# Designing a minibinder for mosquito peptidyl-tRNA hydrolase

This site on peptidyl-tRNA hydrolase from mosquitoes (Culicidae) presents two kinds of chemistry side by side. One helix is greasy, lined with leucine and valine, while a neighboring helix carries polar groups and charges of both signs. A binder has to fit the first without burying unpaired charges on the second. Here the candidate is a helical minibinder of 63 residues. All structures and outcomes below are computed rather than measured, so each verdict on binding is a prediction drawn from a modeled interface.

Target sequence: MNLLKSVVKAVAGPTKMVLVVRSDLGLKKGKIASQCAHAAVMCYVRSASVNESMLKRWLVQGQPKIVVKVDDLEGMERIAELAAEKKVVAEIVRDAGRTQVQSGTETVLGLGPDSAEVIDSLAGHLKLM

Starting binder: QKNPKNAEQRHKLRRDLRVLLEIFELSVEHARERGASEKQLAEGREKFEKAKEIFEAIIEALQ

Predicted starting complex, target first:
């Protein structure tokens, strides 16, 4: 339907945001959904400051998002470190401790938005939720 | 001939073209910062110019 969306994807390449959830926490679906939403907003805010061109590409492309899982905290933190090295926006959501988990628990890592190729280099090996 | 529906479509397409131009300019700056070669920049420019021509042709057809 949108000529602009198709043209931007063809000319500049596909983009996506990936939301990495810790599977070892046993979070219920509602908590996962809210924590992922929080991560997406954090990534948006940061990208508006440090990667505006990529943010605009992603917005025009319909804000594609994929949710994946990582086994534990160590795995999530290693991906965050790699993202920092590659200068990819990475935001960690920390739960307030009101339900299910202890206060300050790292629950979701948001990556991007960035080129699909770069995002896949960081998290392409992770399984979908 | 002046068709109100065509005028509205032309206006939308011109707005979309301005967004495309902005994205291209920001993408070029970003690519240079990452060390893109002159060949990579030329390839991107060619794709952009083709896209721009498509928008302009459609706008002209809607006169």
């Amino acid at each position: 339907m949108n000529l602009l969306k198709s043209v931007v994807k063809a000319v500049a390449g596909p983009t996506k945001m990936v939301l990495v959830v810790r599977s070892d926490l046993g979070l219920k679906k509602g908590k996962i959904a809210s924590q992922c939403a929080h991560a997406a907003v954090m990534c948006y805010v940061r990208s508006a400051s440090v990667n505006e061109s990529m943010l605009k590409r992603w917005l025009v492309q319909g804000q594609p998002k994929i949710v994946v899982k990582v086994d534990d905290l160590e795995g999530m933190e290693r991906i965050a470190e790699l993202a920092a090295e590659k200068k990819v926006v990475a935001e960690i959501v920390r739960d307030a401790g009101r339900t299910q988990v202890q206060s300050g628990t790292e629950t979701v890592l948001g990556l991007g938005p960035d080129s699909a190729e770069v995002i896949d280099s960081l998290a392409g090996h992770l399984k979908l939720m | 001939q002046k068709n109100p529906k065509n005028a509205e479509q032309r206006h939308k397409l011109r707005r979309d073209l301005r967004v495309l131009l902005e994205i291209f300019e920001l993408s070029v700056e970003h690519a240079r910062e990452r060390g893109a070669s002159e060949k990579q920049l030329a390839e991107g420019r060619e794709k952009f110019e083709k896209a721009k021509e498509i928008f302009e042709a459609i706008i002209e057809a809607l006169q």

At the start, binder helix 1 reaches both parts of the site, and helix 2 lies against the greasy part. Each step mutates the current lead, the best design so far, and is compared with it.

Step 1. F55V replaces binder Phe55, a helix 2 residue that rests against target Leu3, Leu4 and Val7. The mutation is predicted to be damaging, and the starting design stays. The variant has no reliable bound position. Valine is still hydrophobic, but it is probably too short to cover the surface that the ring spans.

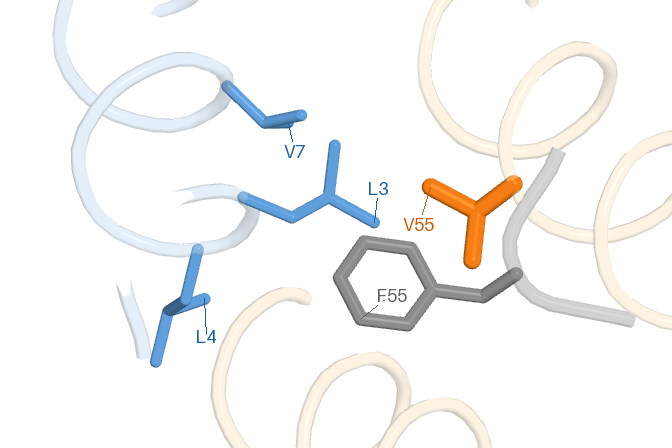
F55V beside target Leu3, Leu4 and Val7, with the old side chain in gray, the new one in orange and target residues in blue. In every panel, a dashed line is a polar contact in that particular model; the description keeps to bonds found in a majority of the models.

Step 2. E22V, R34M and F55A come together. Binder Glu22 forms a salt bridge with target Lys56 while lying near the like charge of target Glu52; binder Arg34 has no steady partner, and Phe55 covers the greasy helix. The set is predicted to be strongly damaging and is dropped. No convincing complex emerges. Losing both the ring and the salt bridge plausibly loosens both sides of the interface, though their shares cannot be separated.

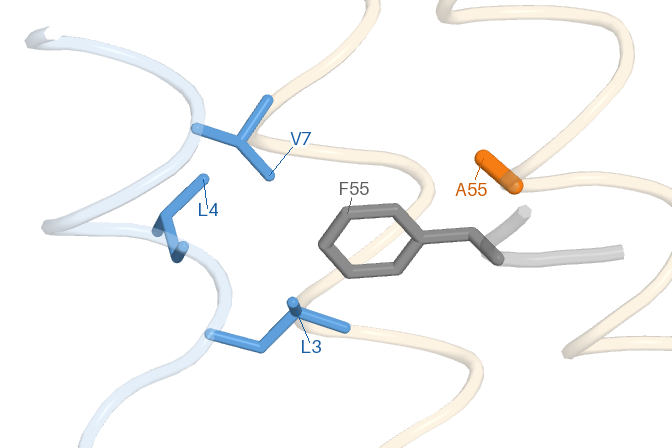
F55A, overlaid on the earlier design's pose, with target Leu3, Leu4 and Val7.

Step 3. L20I, E22F and S27A all fall on binder helix 1, where Leu20 leans on target Val7, Glu22 pairs with target Lys56, and Ser27 grazes target Ser53 and Arg57. The predicted effect is severely damaging, so the current lead stands. The binder's placement becomes uncertain. Phenylalanine cannot form the salt bridge, and isoleucine branches closer to the backbone than leucine, either of which could spoil the fit.

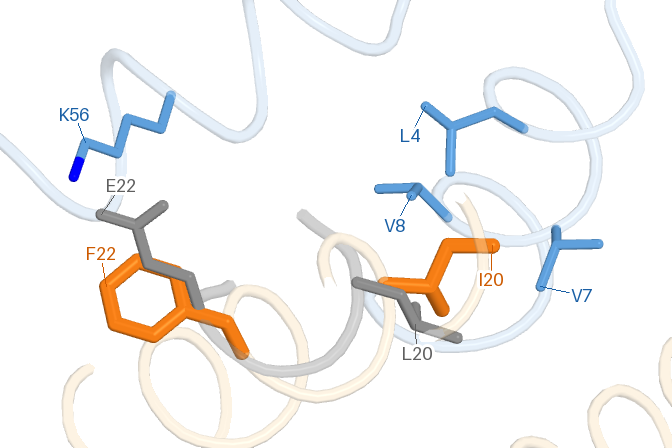
L20I and E22F with target Leu4, Val7, Val8 and Lys56.

Step 4. L20T, E22D and F55V shorten the binder side chains that meet target Val7, Lys56 and the patch around Leu3, respectively. This combination is predicted to be damaging and is set aside. It yields no dependable pose. Since F55V alone gives a similar result, the step says little about the other two mutations.

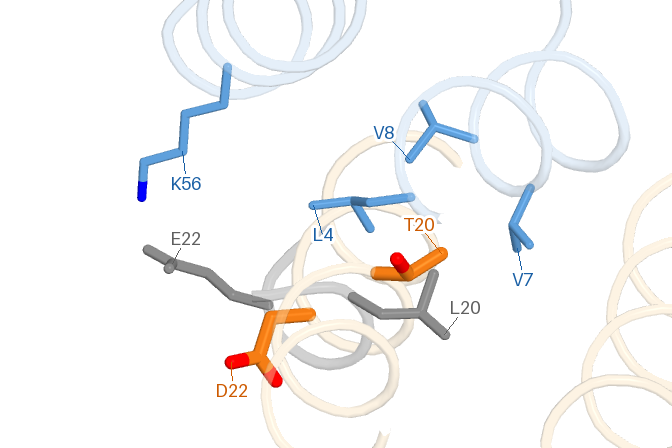
L20T and E22D with target Leu4, Val7, Val8 and Lys56.

Step 5. Q9K and Q40E put charges on two binder glutamines that have no steady target contact, while A51G removes a helix 2 methyl group that brushes target Val7 and Val11. Together they are predicted to be strongly advantageous, and all three enter the current lead. Lys9 and Glu40 of the binder find no steady partners, and Gly51 still only skims the same valines, but binder Phe48 now settles against target Val11. Removing the methyl may let helix 2 seat itself better, although the new charges could also contribute.

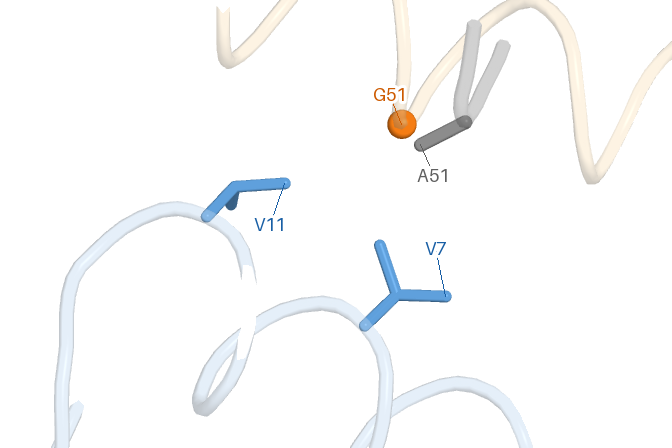
A51G opposite target Val7 and Val11.

Step 6. D16E, E22D and I23V each change a binder side chain by one carbon. Asp16 lies against target Leu4, Glu22 pairs with target Lys56, and Ile23 touches target Val8 and Lys56. The trio is predicted to be highly damaging and is not kept. The model cannot place the variant with confidence. Because charge and hydrophobic character are preserved, side-chain length probably matters at one or more of these positions.

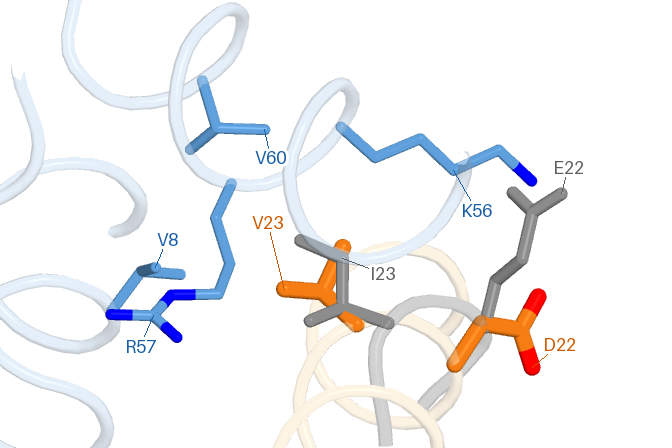
I23V and E22D with target Val8, Lys56, Arg57 and Val60.

Step 7. K9Q, E40Q and G51A restore the starting residues, and F24Y adds a hydroxyl to binder Phe24. Of the residues replaced, only Gly51 reaches the target, lightly, at Val7 and Val11. The prediction is strongly damaging, leaving the current lead in place. Binder Ala51 presses on target Val7 and Tyr24 grazes target Val11, but Phe48 loses target Val11 and Leu26 loses target Glu52 and Lys56. This fits the idea that a methyl at position 51 acts as a wedge, gaining a local contact at the cost of others, though it is not tested alone.

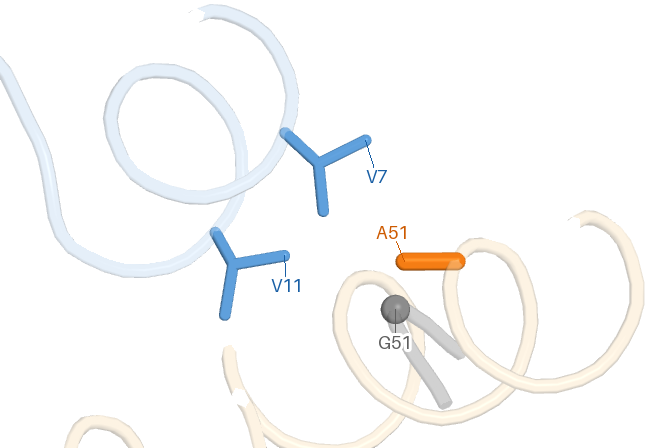
G51A opposite target Val7 and Val11.

Step 8. F24R exchanges binder Phe24, which has no steady target contact, for a long, positively charged side chain. The mutation is predicted to be advantageous and joins the current lead. Arg24 has no steady partner either, but binder Lys47 gains a contact with target Val11. The benefit seems indirect, perhaps a small adjustment between the binder's helices.

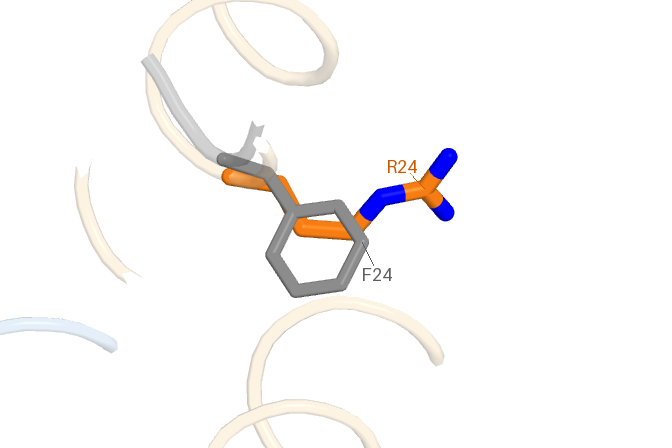
F24R, with no target residue close enough to be drawn.

Step 9. A7K places a lysine early in binder helix 1, where Ala7 makes no lasting contact with the target. It is predicted to be tolerated, with essentially no change, and is not carried forward. Lys7 also stays clear of the target, which likely explains the neutral result.

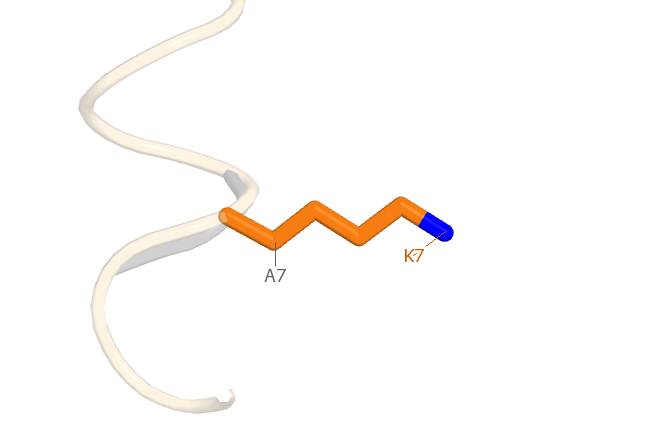
A7K, with no target residue near enough to show.

Step 10. K47N, F48G and F55V alter binder helix 2, where Lys47 and Phe48 meet target Val11 and Phe55 meets target Leu3, Leu4 and Val7. Predicted to be severely damaging, the set is discarded. No trustworthy bound arrangement remains. Shrinking all three side chains probably strips away much of this helix's hydrophobic contact.

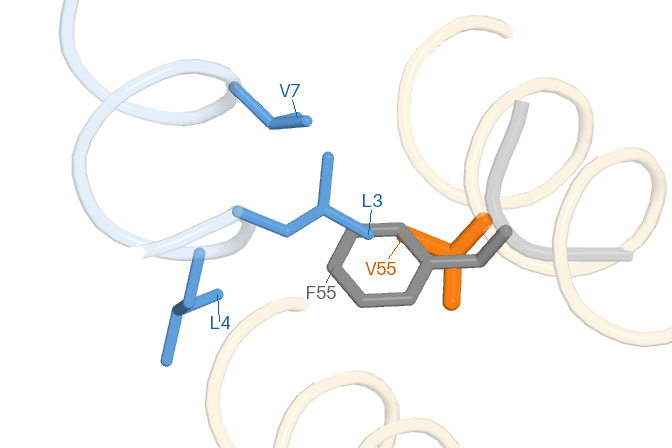
F55V with target Leu3, Leu4 and Val7.

Step 11. F55Y adds a hydroxyl to the binder ring that covers target Leu3, Leu4 and Val7. The change is predicted to be damaging, so phenylalanine stays. Tyr55 keeps those contacts and even forms a hydrogen bond to the backbone of target Leu4. That bond may not repay the cost of taking a hydroxyl out of water and fitting it into greasy surroundings.

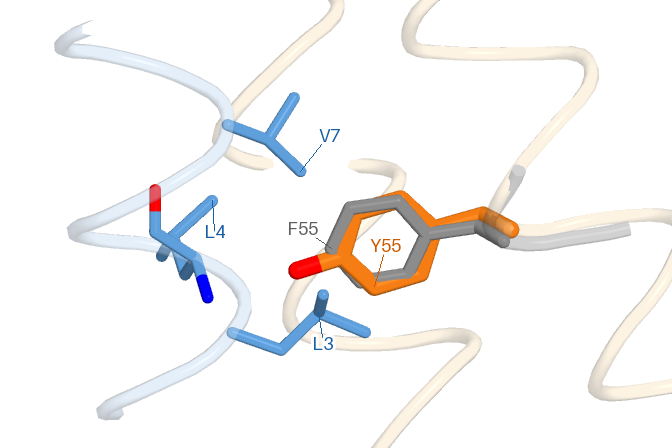
F55Y with target Leu3, Leu4 and Val7.

Step 12. E22D, L26P, E40Q and I54K span both binder helices. Glu22 pairs with target Lys56, Leu26 lies across target Glu52, Ser53 and Lys56, Glu40 has no steady partner, and Ile54 skims target Leu3. The group is predicted to be damaging, and the current lead holds. Binder Lys54 now rests on target Leu3 and Gln40 remains free, but Asp22 loses the salt bridge and Pro26 retains only target Ser53. Aspartate may be too short to reach, while proline offers less surface and tends to distort a helix.

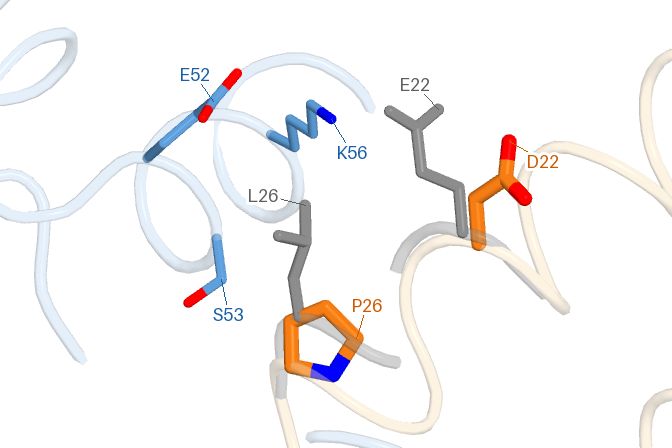
L26P and E22D with target Glu52, Ser53 and Lys56.

Step 13. S27D, E33K and G51A are applied together. Binder Ser27 lightly touches target Ser53 and Arg57, Glu33 has no steady contact, and Gly51 skims target Val7 and Val11. The result is predicted to be strongly damaging, and none is kept. The bound position is unresolved. The returning methyl at position 51 is one suspect, as in step 7; another is aspartate, a poor helix former that is costly to bury.

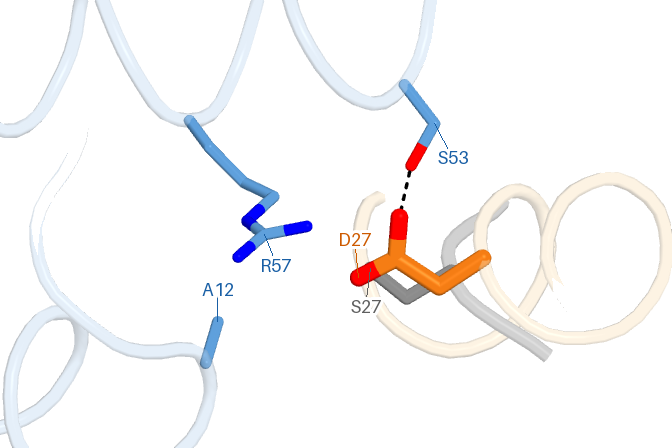
S27D with target Ala12, Ser53 and Arg57.

Step 14. L20A trims binder Leu20, which sits against target Val7, to a methyl group. This single mutation is predicted to be highly damaging, and leucine remains. The variant has no well-defined pose. Alanine probably leaves a hollow against the greasy helix, suggesting that Leu20 matters more than its modest contact implies.

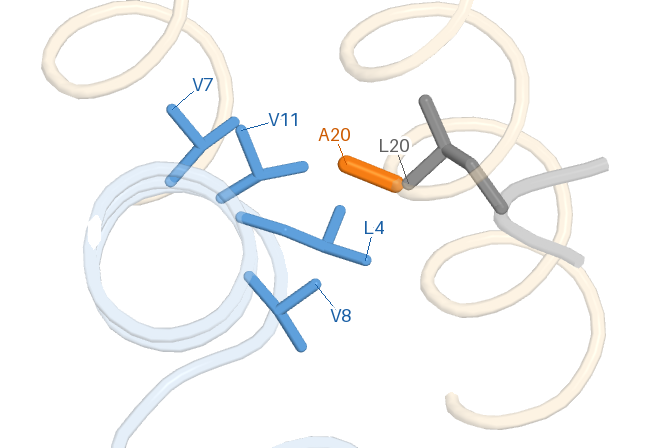
L20A with target Leu4, Val7, Val8 and Val11.

Step 15. A7K, K12A, E33K and G44I change binder residues that all lack steady target contacts. The combination is predicted to be advantageous and becomes the current lead. None of the new side chains engages the target steadily, yet binder His30 now meets target Asn51, and binder Arg34 lies against target Lys87 despite their like charges. Replacing flexible Gly44 or adding helix-friendly Ala12 might steady the binder's fold. The contacts do not identify the cause, and A7K alone is neutral in step 9.

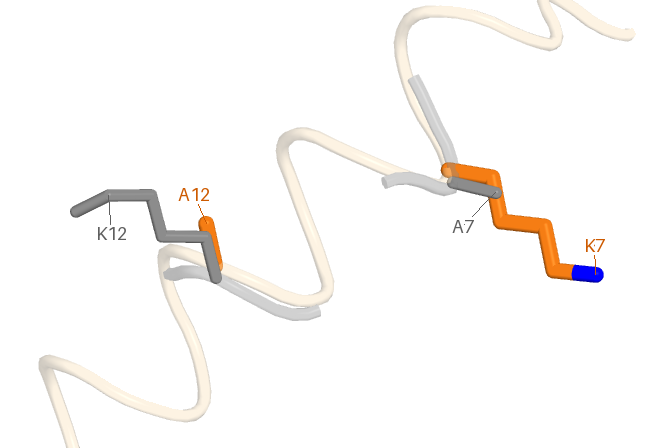
K12A and A7K, with no target residue close enough to appear.

Step 16. I23N, K47T, F55E and I58A reach both parts of the site. Binder Ile23 rests on target Lys56 and Arg57, Lys47 now only grazes target Val11, Phe55 covers target Leu3, Leu4 and Val7, and Ile58 touches target Leu3. These mutations are predicted to be severely damaging and are dropped. No reliable complex is found. A likely reason is the loss of hydrophobic surface, compounded by a negative charge facing leucine and valine.

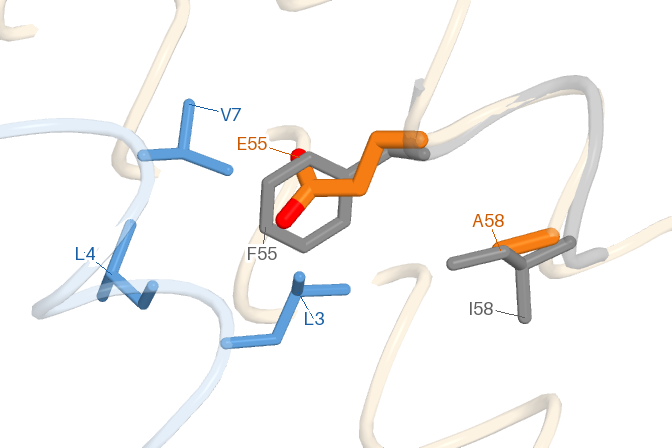
F55E and I58A, overlaid on the earlier design's pose, with target Leu3, Leu4 and Val7.

Step 17. L20W puts a large aromatic side chain where binder Leu20 meets target Val7. The predicted effect is strongly damaging, so the current lead is unchanged. Trp20 reaches target Val7, Val8 and Val11, but binder Phe48 loses its hold on that same Val11. Tryptophan probably crowds its neighbor out. Taken with L20A, this suggests a space suited to leucine, with penalties for both underfilling and overfilling it.

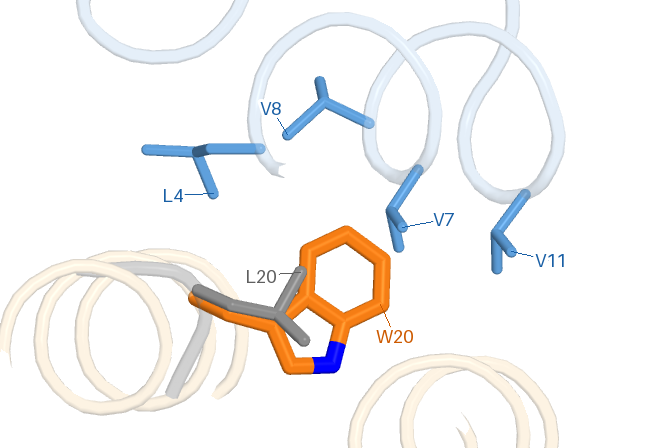
L20W with target Leu4, Val7, Val8 and Val11.

Step 18. V19I adds a carbon to binder Val19, which lies against target Leu4. The mutation is predicted to be tolerated, making no appreciable difference, and the current lead keeps valine. Ile19 touches the same target leucine, so there appears to be room for the extra carbon but little for it to gain.

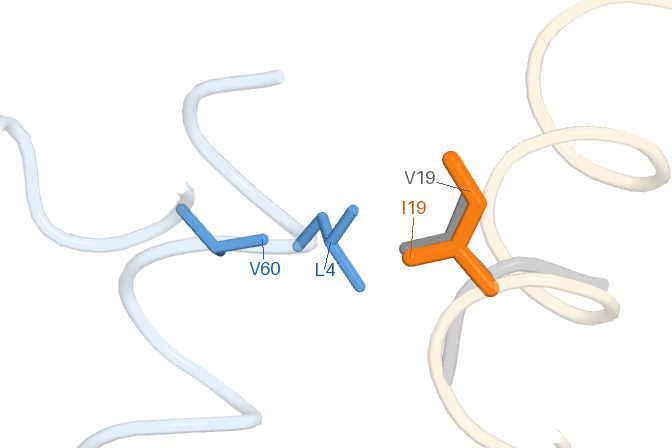
V19I with target Leu4 and Val60.

Step 19. L13V, E22D and L26P lie along binder helix 1. Leu13 brushes target Leu3, Glu22 pairs with target Lys56, and Leu26 covers target Glu52, Ser53 and Lys56. The set is predicted to be strongly damaging and is not adopted. Val13 and Asp22 have no steady partners, Pro26 keeps only target Ser53, and binder Ile23 loses target Lys56. Farther along, packing gives way to polar contacts: binder His30 hydrogen bonds to target Asn51, while binder Arg34 bonds to the backbone of target Lys87 and forms a salt bridge with target Asp114. These gains at the rim apparently cannot offset the losses around target Lys56.

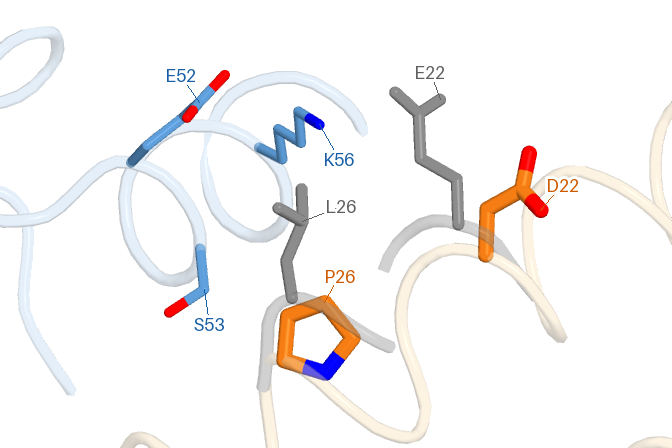
L26P and E22D beside target Glu52, Ser53 and Lys56.

The best design overall is the one from step 15, whose predicted binding is far better than the start's and whose interface is modeled with confidence. It carries A7K, Q9K, K12A, F24R, E33K, Q40E, G44I and A51G.

Final binder: QKNPKNKEKRHALRRDLRVLLEIRELSVEHARKRGASEKELAEIREKFEKGKEIFEAIIEALQ

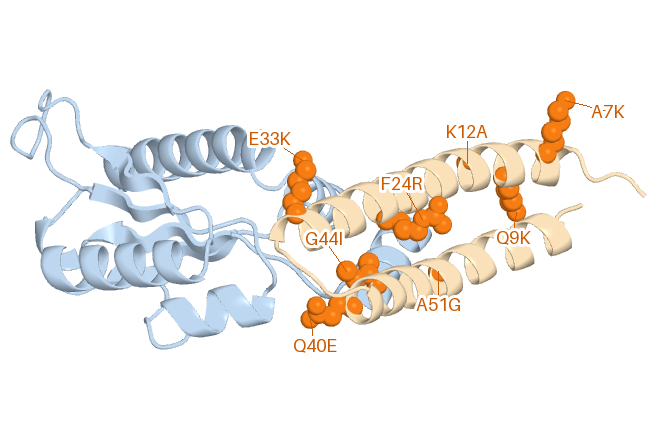
The final complex, with the target in pale blue, the binder in pale orange and side chains that differ from the start as orange spheres.

Against the target's greasy helix, the predictions favor hydrophobic side chains of closely matched size. The clearest cases are binder Phe55, over target Leu3, Leu4 and Val7, and binder Leu20, on target Val7. Around them, binder Phe48 covers target Val11, Ile58 covers target Leu3, and position 19 accepts valine or isoleucine against target Leu4. Binder Asp16 also touches that leucine and hydrogen bonds to the backbone of target Met1. Glycine appears preferable at binder position 51, though the evidence comes only from combined mutations.

On the polar side, the favored designs keep binder Glu22 long enough to reach target Lys56, with binder Ile23 and Leu26 lying against that lysine and its neighbors. These preferences also rest on grouped mutations. Binder His30 and Arg34 extend the rim to target Asn51 and Lys87.

The predictions argue against shrinking binder Phe55 or making it polar, against a much smaller or larger residue at position 20, and, less directly, against shortening Glu22 or putting proline at position 26. An extra hydrogen bond is no guarantee of a gain. Every predicted improvement here leaves the main contact residues intact and changes positions beside or away from the interface, probably helping the existing side chains sit better on the target.